A phenylalanine on a helix of prephenate dehydrogenase is the most distinctive residue of this site, lying among leucines, valines and polar side chains. The binder is a 91-residue miniprotein. All structures and effects on binding reported here come from computation, not measurement.

Target sequence: MQAIIEKLNENLKVVYRQALDADKKLDELQQQGHGKFASLFTKDAGFGFEAKRFKPYVLDVAADVDALSKSEQLDEEQLKKTVFKLQQLLQLLATFK

Starting binder sequence: SEEELEEEEFKIEQKIDSAEYTNGLLILLYNLLKVKLKKSKDPEEKKKLKKDIKEIKKKIKKAKKIIAKLNKQLKEVRKELKEVRKEEKKN

Computed backbone of the complex, before any changes:
Amino acid sequence: MQAIIEKLNENLKVVYRQALDADKKLDELQQQGHGKFASLFTKDAGFGFEAKRFKPYVLDVAADVDALSKSEQLDEEQLKKTVFKLQQLLQLLATFK
Amino acid sequence: SEEELEEEEFKIEQKIDSAEYTNGLLILLYNLLKVKLKKSKDPEEKKKLKKDIKEIKKKIKKAKKIIAKLNKQLKEVRKELKEVRKEEKKN
């Protein structure tokens, strides 16, 4: 359990930096008047909210990991939800240059 | 510049590491739920587990595609680095 949490947190640090870089580029594009910004994920992605930037989604996953770290037993359903969210972030960031 | 490409290479390598670890967690979950399905005696629980397992399998396939895309990006960056270093030596 703790080893999984440590690895999730290490991955989150990387994802967080990438999210900040991506959000900076989105801010620049918005200031230049380029394009329309839809929410990054639809509600069926499992986040329960919609946002036009990456940072809120990364913070949501970080909160999930924190909740997992405070549980004495592996909550399989919560771990599933957390990993699904993390994969969706990684997928979108992989397409974002 | 060579420095910009080296930073991009590092970032892509970190994305690959994160994606591979995340896929490892998906595989762990897949195996955990298959064991739970085998032990389950509740038809409604079995139905949910089968649905979850199917969804996880789809996510594992997607993870492989993400990793492949990142490896392709890494290969392109390394190719560009080789050309930049070749041009610097030539000049």

In the starting design, which is the first lead, the binder's first helix lays Leu25, Leu26 and Leu29 against target Val83 and its neighbours. Its second helix covers target Phe84 with Glu55, Ile56 and Lys59. Each mutant is made from the current lead and compared with it.

## Mutant 1: T22I

With T22I, predicted binding improves greatly. In the binder's first helix, Thr22 rests against target Gln87 and Leu90; isoleucine keeps both and reaches Leu86. Replacing a hydroxyl with hydrocarbon probably suits this leucine-rich patch. The mutant becomes the current lead.

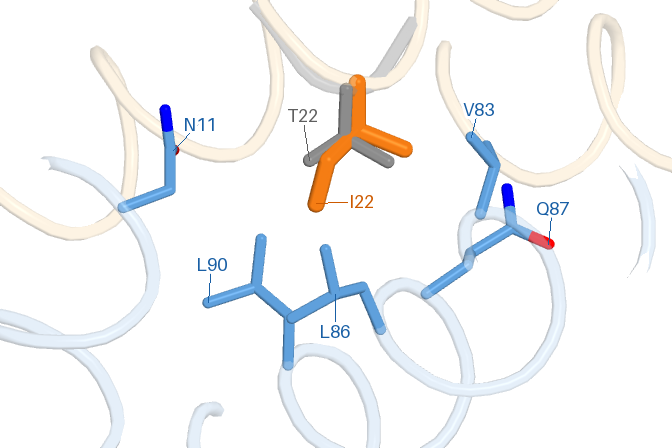
T22I beside target Leu86, Gln87 and Leu90, with the old side chain gray, the new one orange and target residues blue. Dashes in these pictures mark polar contacts in a single prediction; a bond that most other predictions lack is treated as absent in the text.

## Mutant 2: L25Y

The L25Y variant is predicted to associate far less readily than the current lead. Binder Leu25, in the first helix, sits against target Leu8 and Val83. Tyrosine yields no reliable bound structure, so its contacts are unknown, though the ring may be too bulky here. Leucine stays.

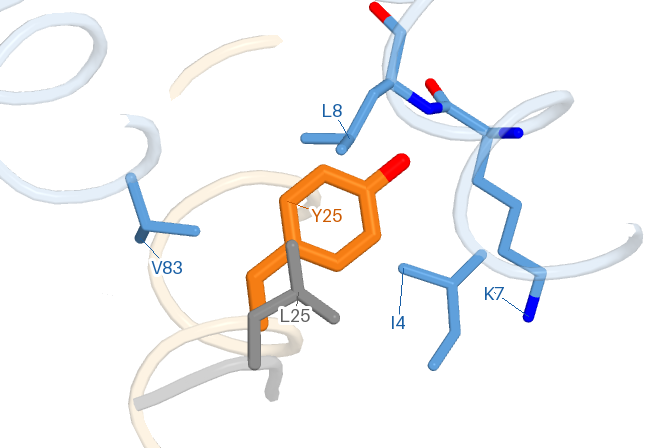
L25Y with target Ile4, Lys7, Leu8 and Val83.

## Mutant 3: K36R

The computed effect of K36R on binding is about neutral. Lys36, late in the binder's first helix, lies against target Glu76 and forms a salt bridge with it. Arginine keeps the bridge, suggesting that either positive side chain serves. The swap is not adopted.

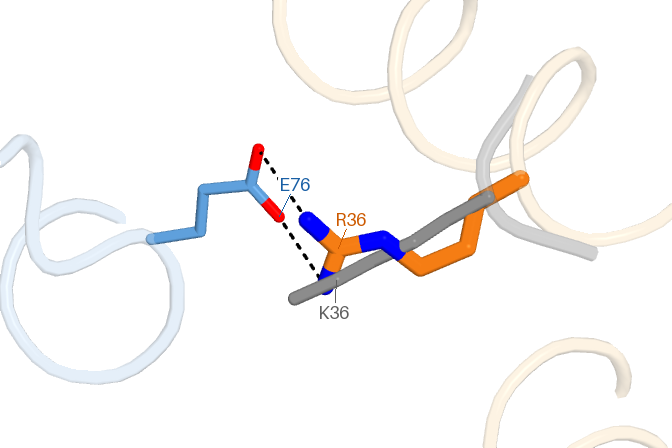
K36R beside target Glu76.

## Mutant 4: K59R

For K59R, the prediction is that binding improves. In the binder's second helix, Lys59 contacts target Phe84 and Gln87, and its backbone hydrogen-bonds to the latter. Arginine preserves this and adds hydrogen bonds to the Gln87 side chain and Phe84 backbone, a plausible benefit of its donor-rich guanidinium group. The swap is carried forward.

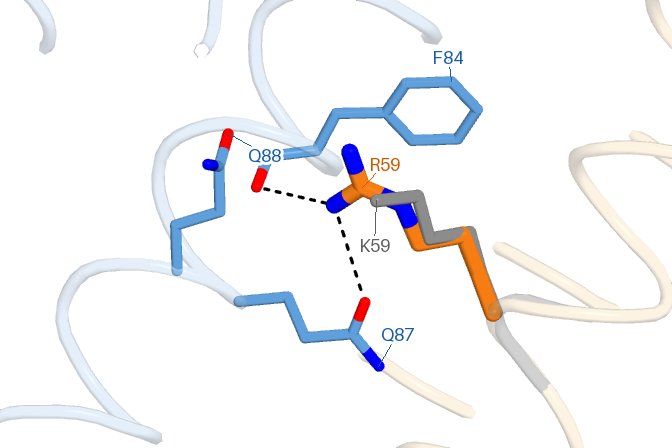
K59R with target Phe84, Gln87 and Gln88.

## Mutant 5: L25I

The L25I variant associates far less readily in the model. Isoleucine touches the same target residues as binder Leu25, Leu8 and Val83, so local contacts do not explain the drop. Farther away, binder Lys11 loses its salt bridge to target Asp21. Together with L25Y, this suggests a need for leucine's particular shape, and leucine is retained.

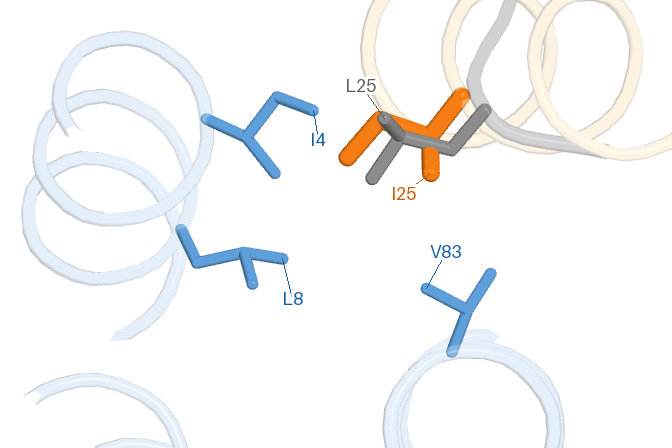
L25I among target Ile4, Leu8 and Val83.

## Mutant 6: L28V

The predicted effect of L28V is negative. Leu28, in the binder's first helix, only grazes target Ile4, and valine makes no lasting contact at all. Neighbouring binder Tyr21 also loses target Leu8. Valine is probably too short to hold this edge of the interface, and the swap is dropped.

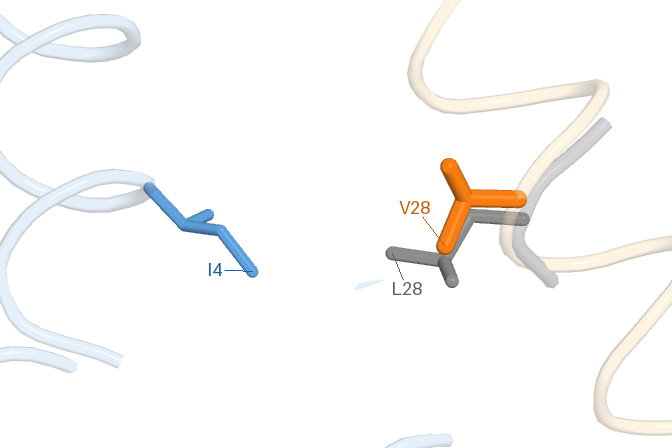
L28V near target Ile4.

## Mutant 7: Y21R

With Y21R, modelled binding improves. Tyr21, in the binder's first helix, lies against target Lys7, Leu8 and Asn11 and hydrogen-bonds to the Ile4 backbone. Arginine instead hydrogen-bonds to Asn11 and extends along Val14 and Leu90, apparently using both its polar tip and its aliphatic stem.

The binder also shifts, bringing its Ile22 to target Gln91 and its Leu25 to Lys7 and Leu86, while its Lys11 gives up target Gln18 and Asp21. The gain may therefore reflect the whole new placement. This mutant becomes the current lead.

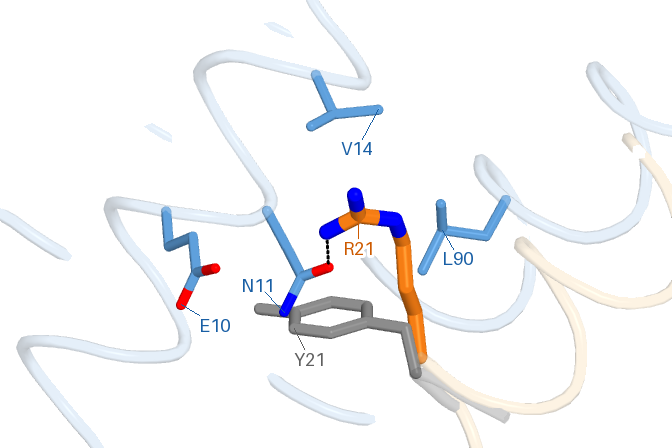
Y21R with target Glu10, Asn11, Val14 and Leu90, the old binder overlaid on the new pose.

## Mutant 8: G24S

The G24S variant is predicted to associate about as readily as the current lead. Gly24, in the binder's first helix, has no stable target contact, and serine merely brushes target Lys7. So small an addition seems to matter little, and glycine stays.

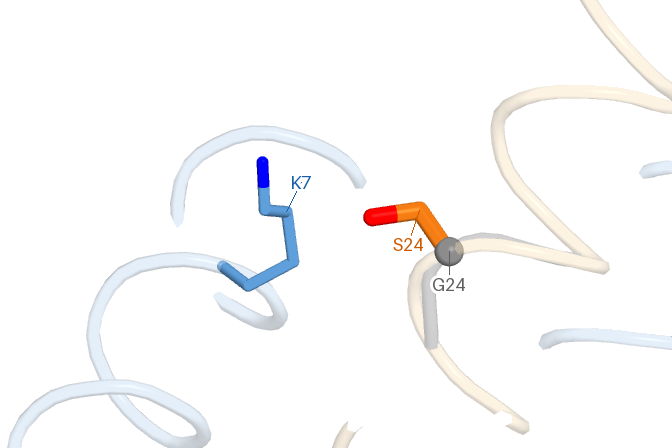
G24S near target Lys7.

## Mutant 9: Q14A

The expected effect of Q14A on binding is about neutral. Gln14, early in the binder's first helix, skims target Lys97, while alanine skims Ala94. The glutamine amide appears dispensable in this pose, but the lead is unchanged.

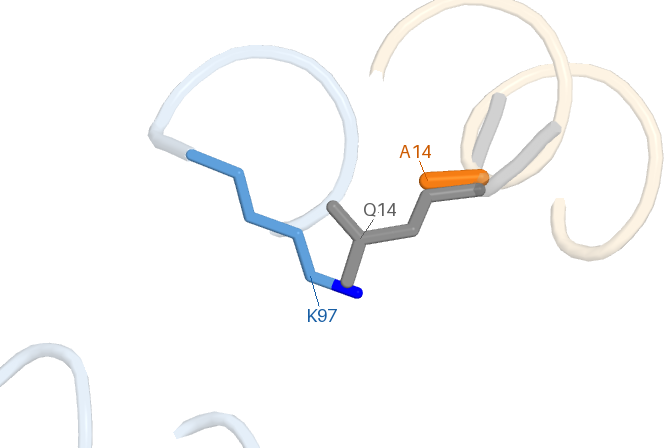
Q14A near target Lys97.

## Mutant 10: K36R

When K36R is made in the newer lead, predicted binding again holds. Both lysine and arginine at this binder position lie against target Glu76 and pair with its charge. The shifted pose seems to create no preference between them, and lysine remains.

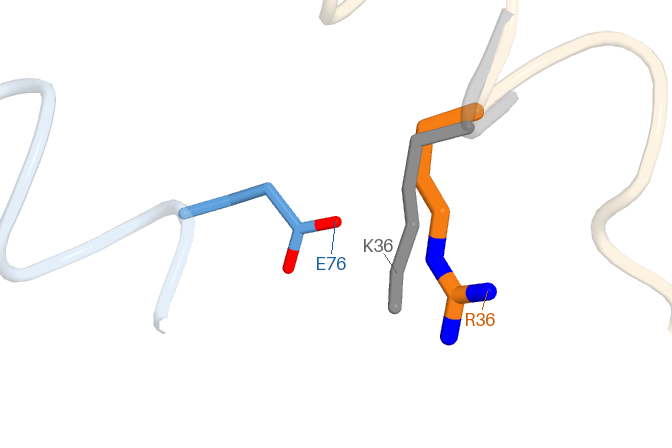
K36R alongside target Glu76.

## Mutant 11: I22V

The I22V variant is computed to associate about as readily as the current lead. Binder Ile22 contacts target Gln87, Leu90 and Gln91; valine loses only Gln91. Since valine resembles threonine in shape, this supports nonpolar character over extra length as the source of the earlier gain. Isoleucine is kept.

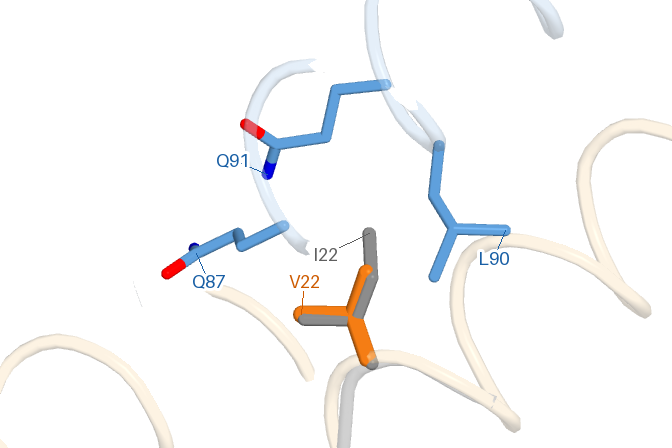
I22V with target Gln87, Leu90 and Gln91.

## Mutant 12: I22M

The predicted effect of I22M is strongly negative. Methionine keeps target Gln87 and Leu90 and trades Gln91 for Val83 and Leu86, but adjacent binder Arg21 loses target Asn11 and Val14 and pairs with Glu10 instead. Hydrophobicity alone seems insufficient: a long, flexible chain may unsettle a fit that compact isoleucine and valine preserve. The swap is discarded.

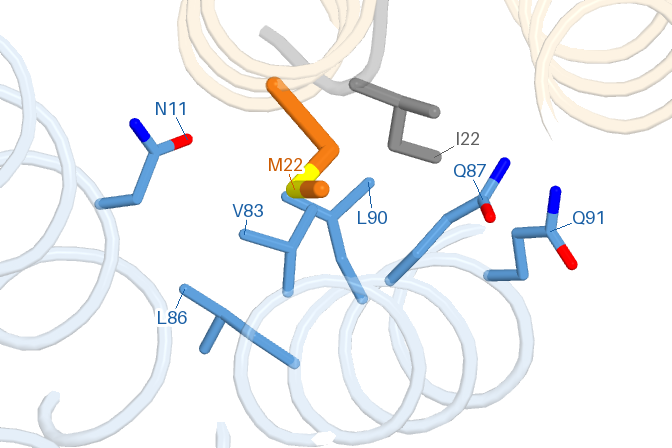
I22M among target Asn11, Val83, Leu86, Gln87, Leu90 and Gln91.

## Mutant 13: L28F

With L28F, predicted binding worsens sharply. Binder Leu28 now rests on target Ile4 and Lys7, whereas phenylalanine retains only Ile4. Binder Arg21 also loses its hydrogen bond to target Asn11 and its contacts with Val14 and Leu90. The ring may displace the helix, so this position appears sensitive to both larger and smaller residues. Leucine stays.

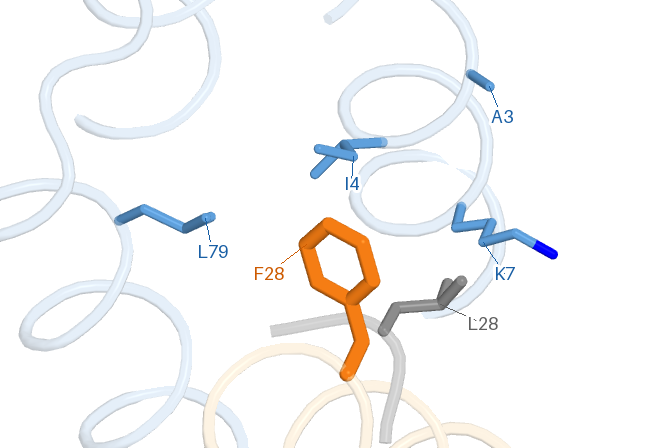
L28F with target Ala3, Ile4, Lys7 and Leu79.

## Mutant 14: L33N

The L33N variant is expected to associate far less readily. Leu33, in the binder's first helix, leans on target Glu76, but asparagine makes no persistent contact. The pose shifts, and binder Arg21 lets go of target Val14 and Leu90 and its hydrogen bond to Asn11. A bulky nonpolar residue probably braces this end of the interface. The swap is rejected.

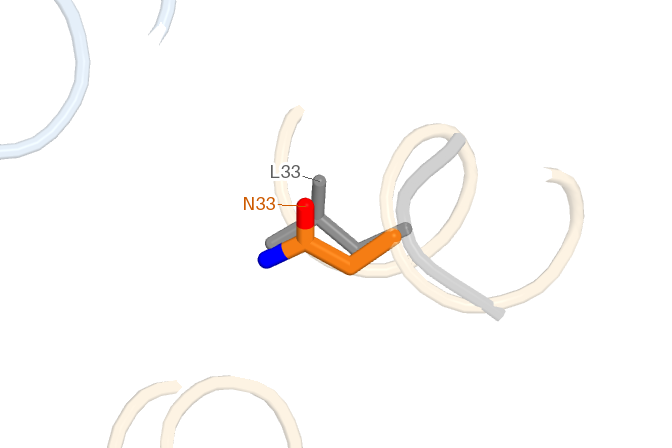
L33N with the old binder overlaid on the new pose and no target residue close enough to draw.

## Mutant 15: E55R

The modelled effect of E55R is negative. In the binder's second helix, both Glu55 and its replacement contact target Phe84, but arginine brings a positive charge close to target Lys80. Repulsion is the likely cost, and glutamate is retained.

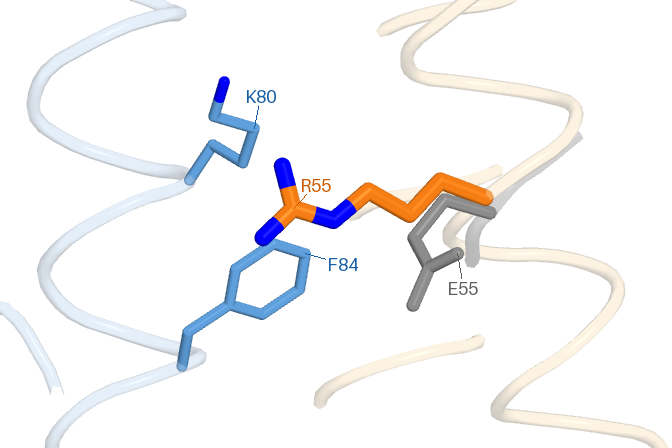
E55R beside target Lys80 and Phe84.

## Mutant 16: Q14D

For Q14D, the prediction is that binding worsens. Aspartate turns binder Gln14's faint contact with target Lys97 into a salt bridge, yet binder Arg21 loses its hydrogen bond to target Asn11. As alanine is tolerated here, the added charge may be the problem, drawing the helix out of a better position. The lead stands.

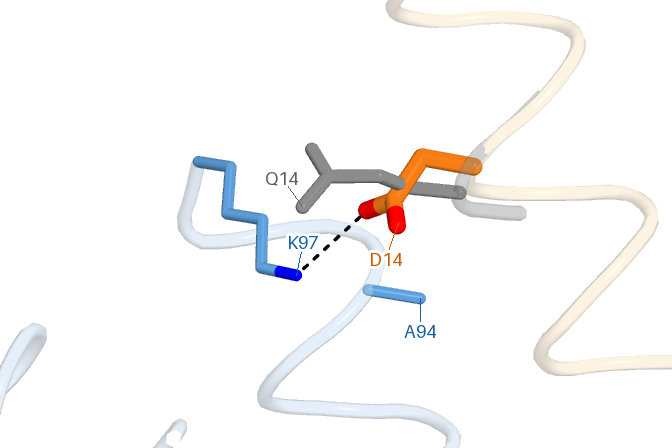
Q14D near target Ala94 and Lys97.

## Mutant 17: L26W

The L26W variant is predicted to associate less readily. Leu26, in the binder's first helix, lightly touches target Val83, Phe84 and Gln87. Tryptophan presses against the first two and hydrogen-bonds to the third, but binder Glu55 and Ile56 lose Phe84, and binder Leu29 loses Val83. The indole seems to crowd out its neighbours, and it is not kept.

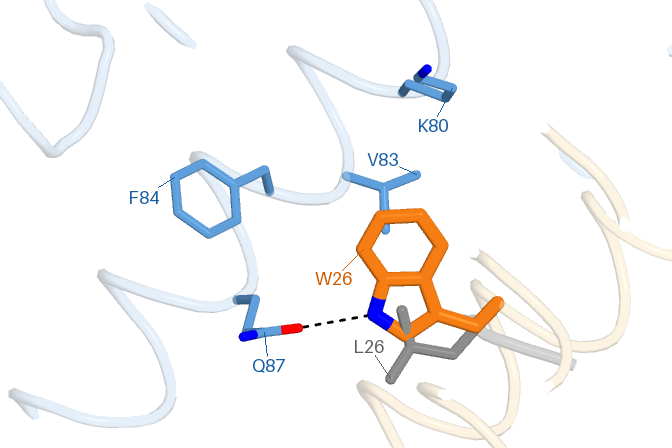
L26W with target Lys80, Val83, Phe84 and Gln87.

## Mutant 18: L33F/K36R/E45H

The predicted effect of L33F/K36R/E45H is positive. In the binder's first helix, Phe33 keeps leucine's contact with target Glu76 and adds Lys80, while Arg36 keeps the Glu76 salt bridge and adds Leu74. In its second helix, His45 touches and hydrogen-bonds to target Glu76, where Glu45 had no lasting contact.

Together they plausibly enclose Glu76 more fully and remove a nearby negative charge. K36R alone is about neutral, but the other swaps are not tested singly, so none can take individual credit. All three are carried forward.

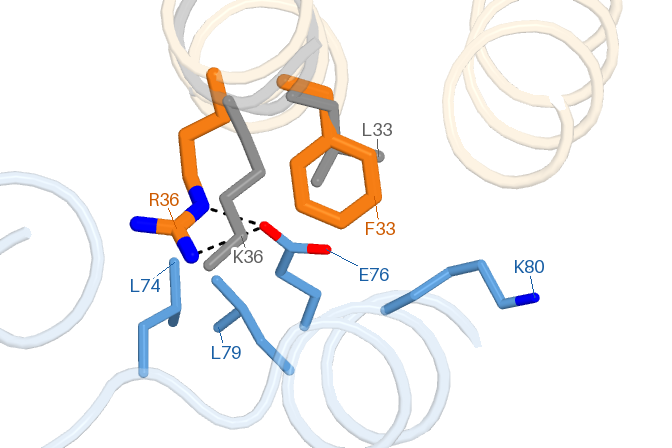
K36R and L33F with target Leu74, Glu76, Leu79 and Lys80.

## Mutant 19: K11W/S18Y/L28W

With K11W/S18Y/L28W, computed binding worsens. All three swaps lie in the binder's first helix. Trp11 adds target Phe96 to lysine's contact with Lys97. Tyr18 hydrogen-bonds to target Gln18 and covers Leu90, Leu93 and Ala94, a surface serine hardly reaches. Trp28 adds target Leu79 to Ile4 and Lys7.

However, binder Leu25 loses target Leu8, and binder Leu29 loses Ile4. The rings may disturb this central packing, consistent with L28F, although no single swap can be blamed. None is adopted.

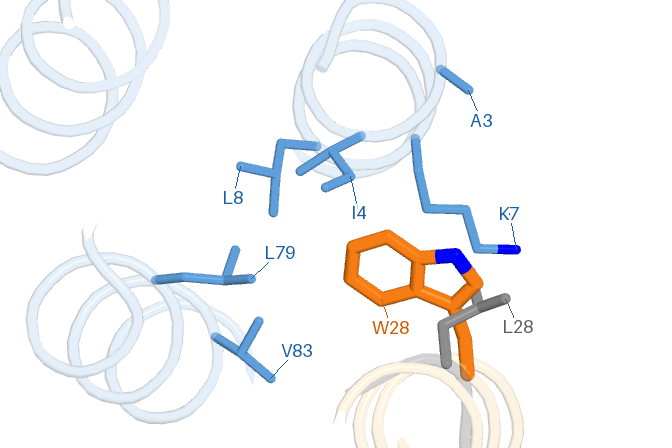
L28W among target Ala3, Ile4, Lys7, Leu8, Leu79 and Val83.

## What the target favors

The best design overall is mutant 18, carrying Y21R/T22I/L33F/K36R/E45H/K59R. It is predicted to bind far better than the starting design, with a confidently modelled interface.

Final binder sequence: SEEELEEEEFKIEQKIDSAERINGLLILLYNLFKVRLKKSKDPEHKKKLKKDIKEIKKRIKKAKKIIAKLNKQLKEVRKELKEVRKEEKKN

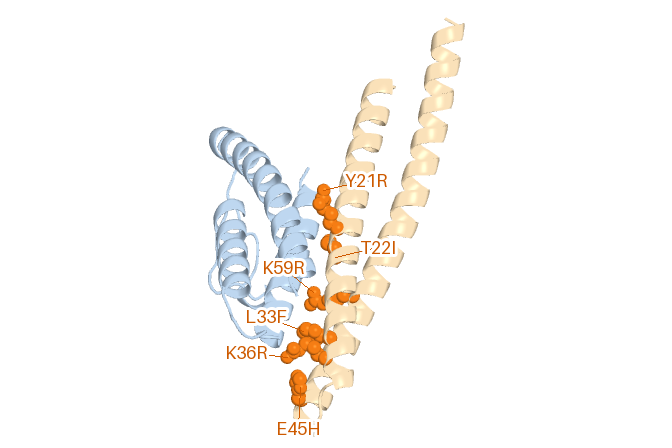
The whole final complex, with the target pale blue, the binder pale orange and side chains that differ from the start as orange spheres.

The predictions favor a closely fitted aliphatic centre on the binder's first helix. Position 22 suits isoleucine or valine against target Gln87 and Leu90. Leucine is preferred at 25, 26 and 28, which with Leu29 cover target Ile4, Leu8, Val83, Phe84 and Leu86.

Around this centre, the predictions favor arginine at binder position 21, reaching target Asn11, Val14 and Leu90, and at 59, reaching Phe84 and Gln87. Target Glu76 is best met by a large nonpolar residue at binder position 33 and a positive one at 36; the best combination uses phenylalanine and arginine there, with histidine at 45.

The predictions disfavor aromatic rings at binder positions 25, 26 and 28, isoleucine at 25, valine at 28, threonine or methionine at 22, asparagine at 33, aspartate at 14, and a positive charge at 55 near target Lys80. New contacts tend not to help when they displace the established packing or the hydrogen bond between binder Arg21 and target Asn11.